# Substitutions in an antibody Fv against Immunity protein 53

Target, Immunity protein 53 from Eubacteriales (possibly one domain of it): MSIDKFWIAYEYDREKMTAERVYRYDHGLMERKKIDGTWFEEREALCIFCGEDWDYEDITEEEANKITVKF

Starting Fv: VH: QVQLKESGPGLVAPSQSLSITCTVSGFSDTIVVDSWIRQPPGKGLEWLGVIIFEVNKFYNSAFLSRLSISKDNSKSQVFLKMNSLQTDDTAIYYCVRRTKYDFQVWGAGTTVTVSS VL: DVLMTQTPLSLPVSLGDQASISCRSSQSLLTESGKNALEWYLQKPGQSPQLLIYKASNRASGVPDRFSGSGSGTDFTLKINRVEAEDLGLYYCFQTLTIVKTFGGGTKLEIK

This is the structural model for those sequences.
């Protein structure tokens, strides 16, 4: 995973292409995917790397764009 | 093994600025988070701030106006700067590195005394 | 910032006693993943702090099983089943829910 740009998902189901949470990061911009497929900035989510919630898995940009978030 | 060593000025006059360097040695992961914590004499731990990756900086609100954290990965160094020191800024200052899955390393700390 | 209130400030014990330290947060520390963002640290005299418990109840590597953490939401407890001389020192709770972290005020575990 690059420290400049990456995509992560929680509870990713590859068969259904769904996840509970999906994030993307690009040079300081941390964003979370909404159920409608758009992204919003959630800077507090950087707390993931401060010692909590690291049960994510790395995904590709293509996967992040295709995944439907459940909420 | 990763080791952290703080290097600071020891004695600083009131109203001056503090600069502390944390030098990281040994192999370290690329996904790291570096923070600063201090302990005034006979008192508890105070979390000061953090730098996430190279650009995401966050500070304890009590120090927000006079605290700056930065790093230079090419030199394996993390920096703390604090302006407008007062005598109650006397403390042991620690740097801490955290990696994925709660691996963490603390420096031994450097004592800074603010006195005329 | 999240306020962390730790009690007692001083806990005098005899060796072999059970010790209990309480920590209360100003907001719930329960994460979206259902885990509590709460850590316990021990600082032995002359040393840097060391992690004892993470996610409220998990012992860090090398920590004896006489240490246990419990609680959820806003109320947390560290227990030491049978205090040994090496357990003496300063104990801190520490919230990791928010990016801006906060320590409790500390508890000094000392001999009566």
């Amino acid at each position: 995973m690059s420290i400049d740009k990456f995509w992560i998902a929680y509870e990713y189901d590859r068969e259904k292409m769904t996840a509970e949470r999906v994030y993307r990061y690009d040079h300081g911009l941390m964003e979370r995917k909404k159920i409608d497929g758009t992204w919003f900035e959630e800077r507090e989510a950087l707390c993931i790397f401060c010692g909590e919630d690291w049960d994510y898995e790395d995904i590709t940009e293509e996967e992040a764009n295709k995944i439907t978030v459940k909420f | 093994q990763v080791q952290l060593k703080e290097s600071g000025p020891g004695l600083v006059a009131p109203s001056q600025s503090l600069s502390i360097t944390c030098t990281v040695s040994g192999f370290s992961d690329t996904i790291v988070v570096d923070s600063w914590i201090r302990q005034p004499p006979g008192k508890g731990l105070e979390w000061l701030g953090v730098i996430i990756f190279e650009v995401n900086k966050f500070y304890n609100s009590a120090f927000l106006s006079r605290l700056s954290i930065s790093k230079d990965n090419s030199k394996s160094q993390v920096f703390l700067k604090m302006n407008s020191l007062q005598t109650d800024d006397t403390a042991i200052y620690y740097c801490v590195r955290r990696t994925k899955y709660d691996f963490q390393v603390w420096g031994a700390g450097t004592t800074v005394t603010v006195s005329s | 910032d999240v306020l962390m209130t730790q009690t007692p400030l001083s806990l005098p014990v005899s060796l072999g006693d059970q010790a209990s330290i309480s920590c209360r947060s100003s907001q719930s520390l329960l994460t979206e993943s259902g885990k509590n963002a709460l850590e316990w640290y021990l600082q032995k005299p002359g040393q840097s702090p060391q992690l004892l418990i993470y996610k409220a109840s998990n012992r860090a590597s090398g920590v004896p099983d006489r240490f246990s953490g419990s609680g959820s939401g806003t109320d947390f407890t560290l227990k030491i089943n049978r205090v040994e001389a090496e357990d003496l020192g300063l104990y801190y709770c520490f919230q990791t829910l928010t990016i801006v972290k906060t320590f409790g005020g500390g508890t000094k575990l000392e001999i009566k």

The site comprised a hydrophobic patch (target F6, Y25, L46, C47, F49 and C50), an adjoining acidic stretch (target E52 to D58) and nearby arginines (target R21, R32 and R43). Binder residues are marked heavy or light, and numbering is sequential along each chain rather than by an antibody scheme. All structures and binding outcomes here were computed, and none was measured.

## The heavy-chain loops and the charged rim

With heavy D102S, the modelled interface was essentially unchanged, and the starting Fv remained the incumbent, or best design so far. The CDR-H3 aspartate had only grazed target G51 and W54, and serine made no stable contact, so there was probably little to lose.

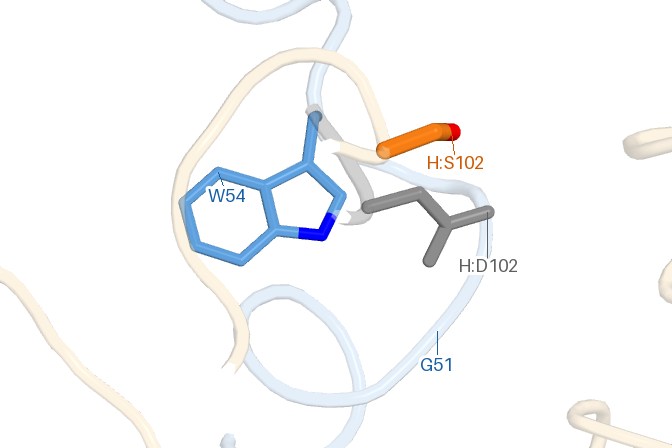
Heavy D102S beside target G51 and W54, with the old side chain gray, the new one orange and target residues blue. These views use one predicted model apiece and draw its polar contacts as dashes; some don't hold up in repeat predictions, and the text doesn't count them.

Heavy I52M made the modelled interface deteriorate sharply and was discarded. Both side chains lay against target L46 and C50, but nearby packing changed: heavy I31 exchanged target I3 for F49, heavy N56 left target L46, and light I99 lost its packing with target E44. The longer, flexible methionine may have fitted this patch less well than the branched isoleucine.

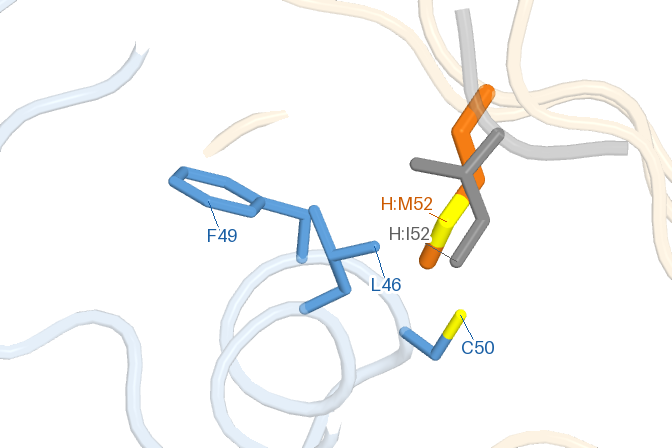
Heavy I52M with target L46, F49 and C50.

Heavy V55K + light E32Y also caused a large deterioration and was dropped. In CDR-L1, tyrosine still touched target R21 but could not replace the glutamate's salt bridges to target R21 and R32, and light S33 lost its hydrogen bond to that R21. Heavy position 55 was peripheral with either residue. Lost charge pairing was the likelier cause, although neither substitution was tested alone.

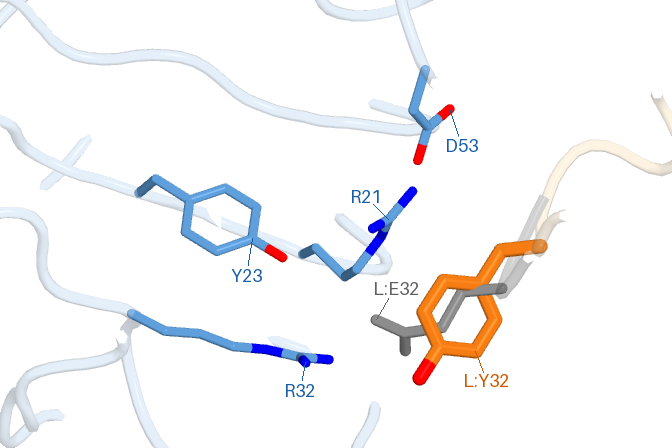
Light E32Y with target R21, Y23, R32 and D53.

Under heavy F53W the modelled interface deteriorated severely, and the incumbent stood. The CDR-H2 phenylalanine had nestled among target I3, F6, Y25 and F49. The tryptophan design could not be placed reliably, so crowding by the larger ring remained only a conjecture.

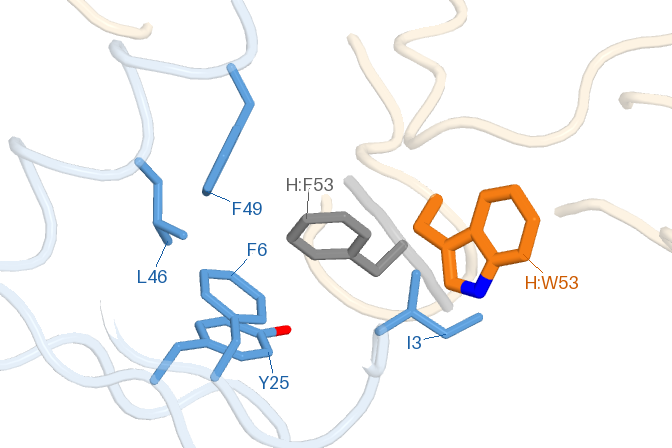
Heavy F53W with target I3, F6, Y25, L46 and F49.

A large deterioration likewise ruled out heavy N56V. Valine kept the asparagine's contact with target L46 but could not supply its hydrogen bond to target Y25. The binder shifted, taking heavy I52 off target L46 and moving heavy I31 to different partners. A polar side chain here may have helped to position CDR-H2.

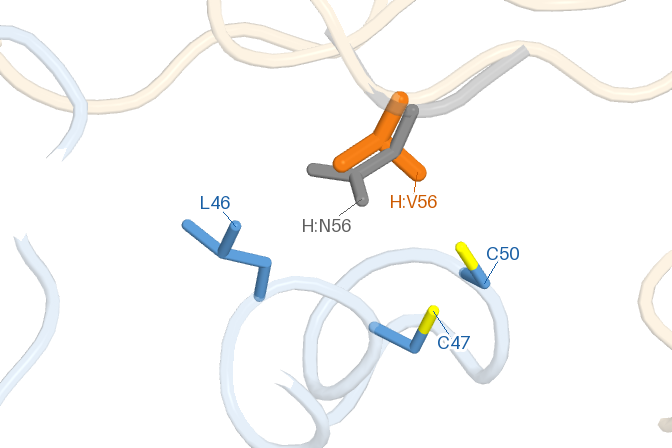
Heavy N56V with target L46, C47 and C50, the old binder superimposed on the new pose.

Heavy F58D + heavy R98N left the modelled interface about level and was not adopted. Aspartate traded the phenylalanine's packing against target R43 and L46 for a salt bridge to that arginine, while heavy position 98 lost its faint contact with target C50 and G51. Heavy K57 gained a backbone hydrogen bond to target R43, but light S33 lost its bonds to target R21 and D53. Gains and losses may have cancelled.

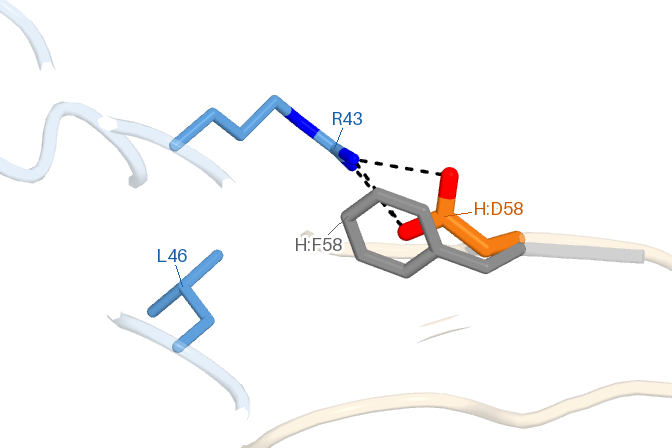
Heavy F58D with target R43 and L46.

## The acidic loop and the neighbouring helix

With light T31N the modelled interface improved, and this design became the incumbent. Threonine had made no lasting contact, whereas asparagine lay against target E52 and D53 and hydrogen-bonded to the E52 backbone. Light T96 also gained a bond to the backbone of target G51, and heavy R98 met target W54, although light I99 left target L46. The amide's longer reach probably helped anchor CDR-L1 to the acidic loop.

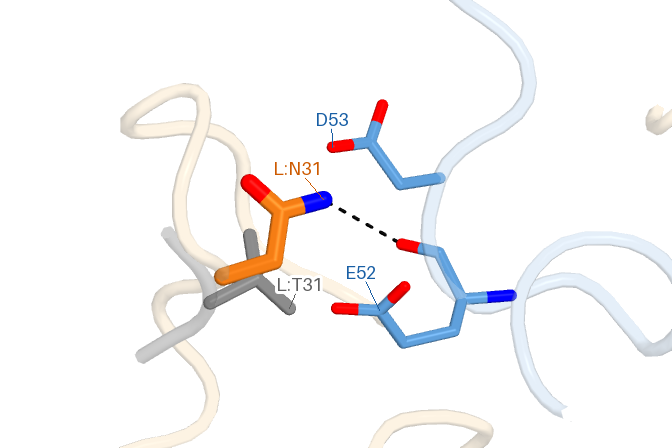
Light T31N with target E52 and D53.

Heavy F58I + light L97T made no appreciable difference, so the incumbent stayed. Isoleucine merely brushed target R43, where phenylalanine had covered both R43 and L46. Light position 97 remained only loosely in touch with target C47 and E52. The aromatic ring at heavy position 58 again appeared dispensable.

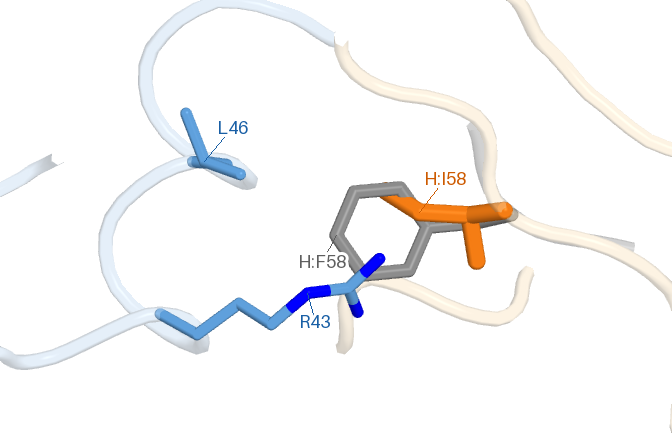
Heavy F58I with target R43 and L46.

The modelled interface deteriorated with heavy N56D, which was not kept. In the incumbent, asparagine touched target G28 and L46 and hydrogen-bonded to the G28 backbone. Aspartate lost target G28 but kept L46, bonded to Y25 and formed a salt bridge with R43. These contacts did not readily explain the result; one possibility was the cost of partly burying a charge.

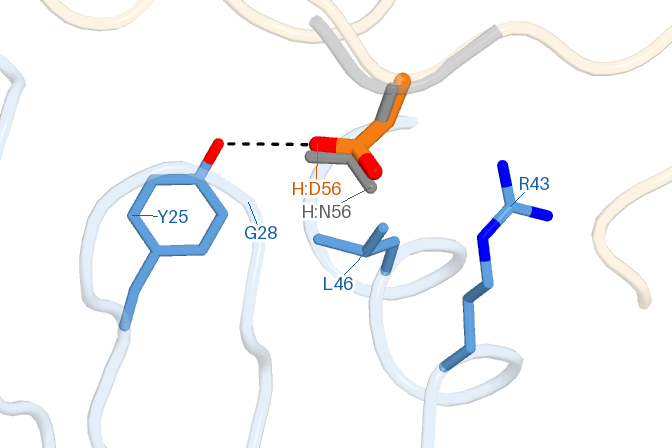
Heavy N56D with target Y25, G28, R43 and L46.

Light T96V improved the modelled interface and was carried forward. In CDR-L3, the similarly shaped valine still rested on target G51 but gave up the threonine's hydrogen bond to its backbone. Meanwhile, heavy Y101 gained a bond to the backbone of target W54 and contact with target D55. The benefit may therefore have been indirect, through better seating of CDR-H3.

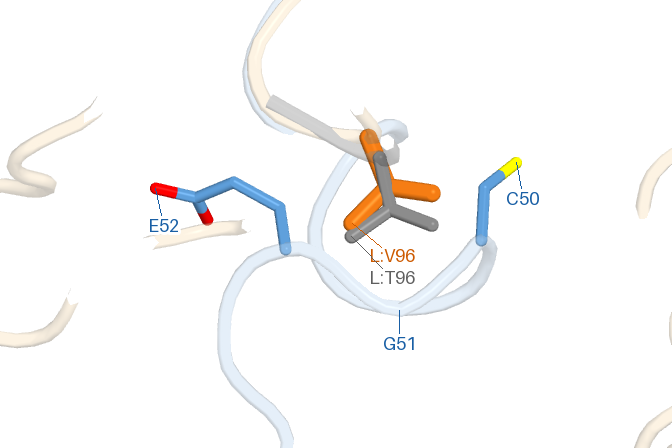
Light T96V with target C50, G51 and E52.

Light L97K + light I99L brought an improvement, and both entered the incumbent. At light position 97, leucine had only skimmed target C47 and E52, whereas lysine lay along E52 and formed a salt bridge with it. At light position 99, leucine kept target E44 and C47 and added L46. Charge pairing and fuller coverage of the helix were both plausible contributors, but their effects could not be separated.

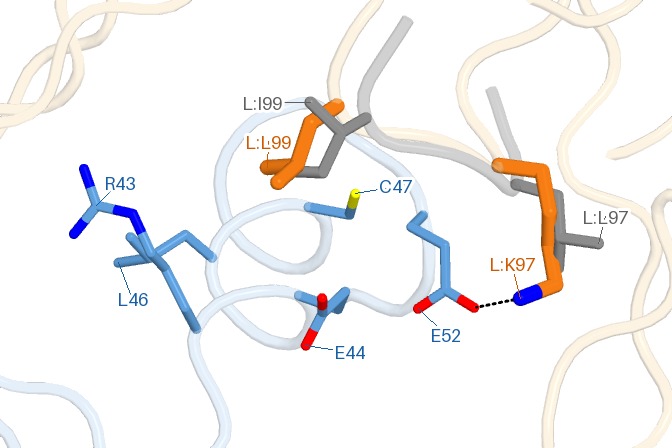
Light L97K + light I99L with target R43, E44, L46, C47 and E52.

## The hydrophobic patch and its edge

The modelled interface held steady with heavy N56S, and asparagine was retained. It had been hydrogen-bonding to target R43 and the G28 backbone, while serine only grazed target G28 and L46, so those bonds seemed unnecessary. Taken with the valine and aspartate designs, this suggested a preference for a small, polar, uncharged residue.

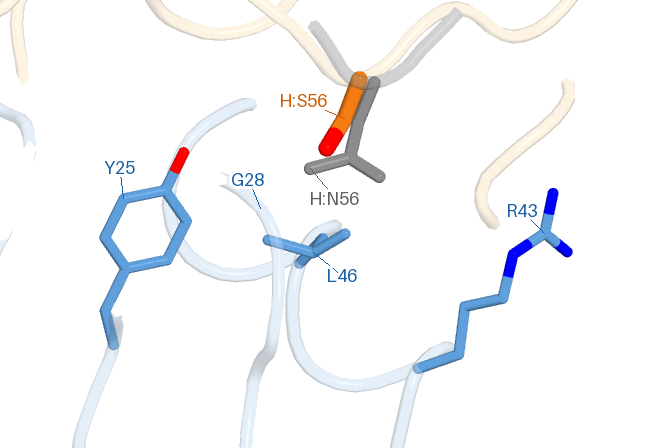
Heavy N56S with target Y25, G28, R43 and L46.

Heavy F53L was similarly neutral and did not displace the incumbent. Leucine preserved packing with target F6 and Y25 but lost F49, which heavy I31 picked up. Heavy E54 also moved away from the like charge of target D4 and bonded to target S2. The pocket apparently accepted a smaller hydrophobic residue more readily than a larger one.

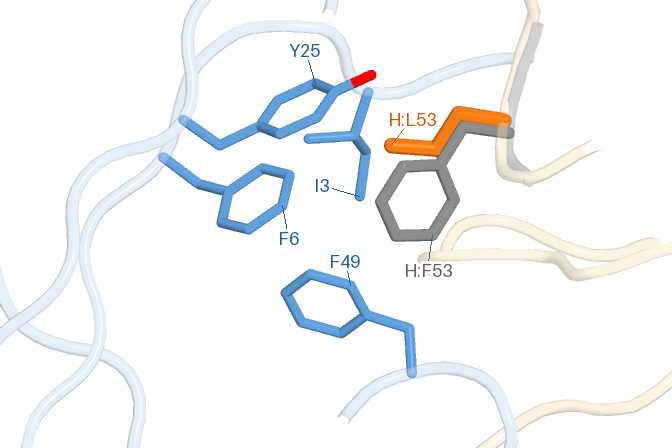
Heavy F53L with target I3, F6, Y25 and F49.

With heavy F58Y + light L99K, the modelled interface deteriorated greatly, and the pair was rejected. Tyrosine met target C47 in place of R43 and L46, while lysine kept target C47, formed a salt bridge with E44 and also left L46. The binder shifted, loosening the packing of light N31 and K97 on the acidic loop. Lost packing around target L46 may have outweighed the new salt bridge, though neither substitution could be singled out.

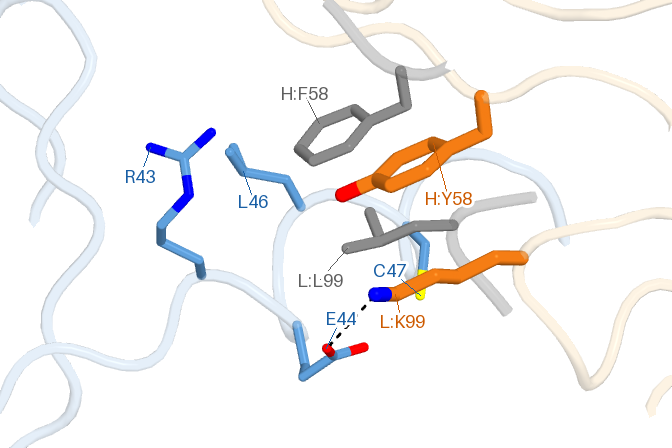
Heavy F58Y + light L99K with target R43, E44, L46 and C47.

## The CDR-L1 and CDR-H1 contacts

Light S33L led to a deterioration and was set aside. Serine had hydrogen-bonded to target R21 and D53; leucine lay against both, and against target Y10, without forming such bonds. Heavy R98 also lost its packing with target W54, as did light N31 with target D53. This charged spot seemed better served by a small hydroxyl than by nonpolar bulk.

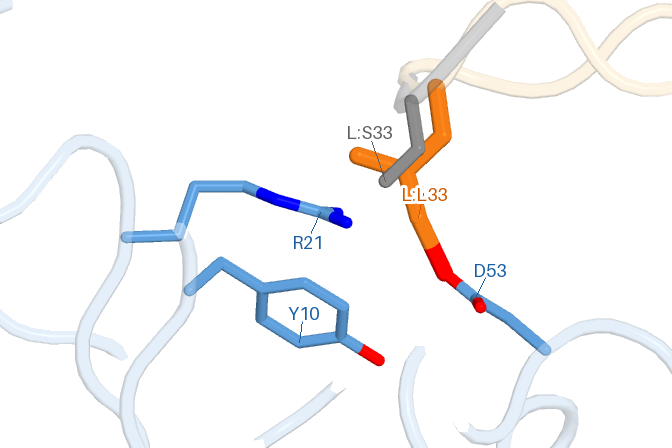
Light S33L with target Y10, R21 and D53.

Heavy V33W + light A37Y produced a steep deterioration, leaving the incumbent in place. Tryptophan contacted target C50 where valine had contacted F49. Tyrosine kept the alanine's contact with target E52 and bonded to its backbone, but light N31 lost its own bond there. Heavy R98 exchanged packing with target W54 for a salt bridge to target E52. Either large ring, or both, may have crowded a surface that already fitted closely.

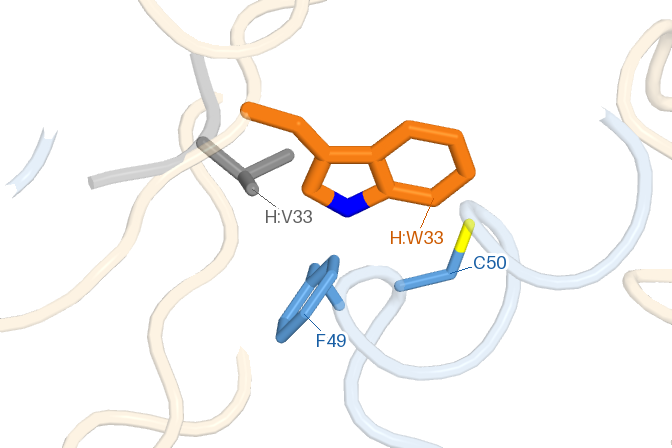
Heavy V33W with target F49 and C50.

## The interface as a whole

The best design carried light T31N + T96V + L97K + I99L with an unchanged heavy chain. Its modelled interface was greatly improved over the start and was predicted with confidence.

Best design: VH: QVQLKESGPGLVAPSQSLSITCTVSGFSDTIVVDSWIRQPPGKGLEWLGVIIFEVNKFYNSAFLSRLSISKDNSKSQVFLKMNSLQTDDTAIYYCVRRTKYDFQVWGAGTTVTVSS VL: DVLMTQTPLSLPVSLGDQASISCRSSQSLLNESGKNALEWYLQKPGQSPQLLIYKASNRASGVPDRFSGSGSGTDFTLKINRVEAEDLGLYYCFQVKTLVKTFGGGTKLEIK

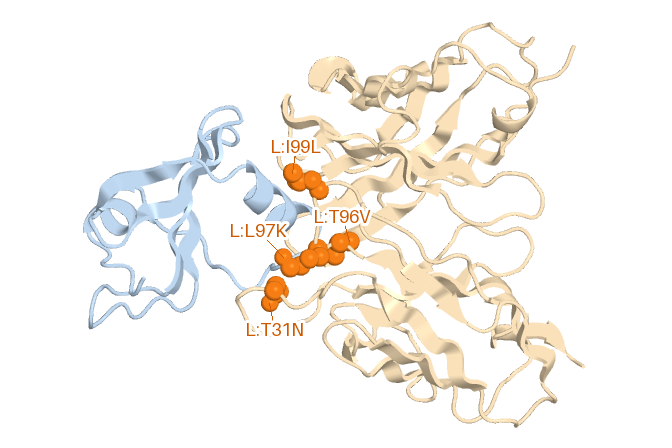
The whole final complex, with the target pale blue, the binder pale orange and side chains that differ from the start as orange spheres.

On the target's hydrophobic patch, the predictions favored nonpolar side chains of moderate size: heavy V33 on target F49, heavy I52 on target L46 and C50, phenylalanine or leucine at heavy position 53 against target F6 and Y25, and light L99 over target L46 and C47. At its edge, heavy position 56 suited neutral, polar asparagine or serine, while heavy positions 58 and 102 tolerated some change.

Along the target's charged surface, they favored light N31 bonding to the backbone of target E52, light V96 against target G51, and light S33 bridging target R21 and D53. The preferred design also paired light K97 with target E52, and light E32 with target R21 and R32. The changes to avoid, according to the predictions, were methionine at heavy position 52, tryptophan at heavy 53, valine or aspartate at heavy 56, and leucine at light 33. Paired substitutions argued less certainly against large rings at heavy 33 or light 37, a charge at light 99, and loss of the acid at light 32.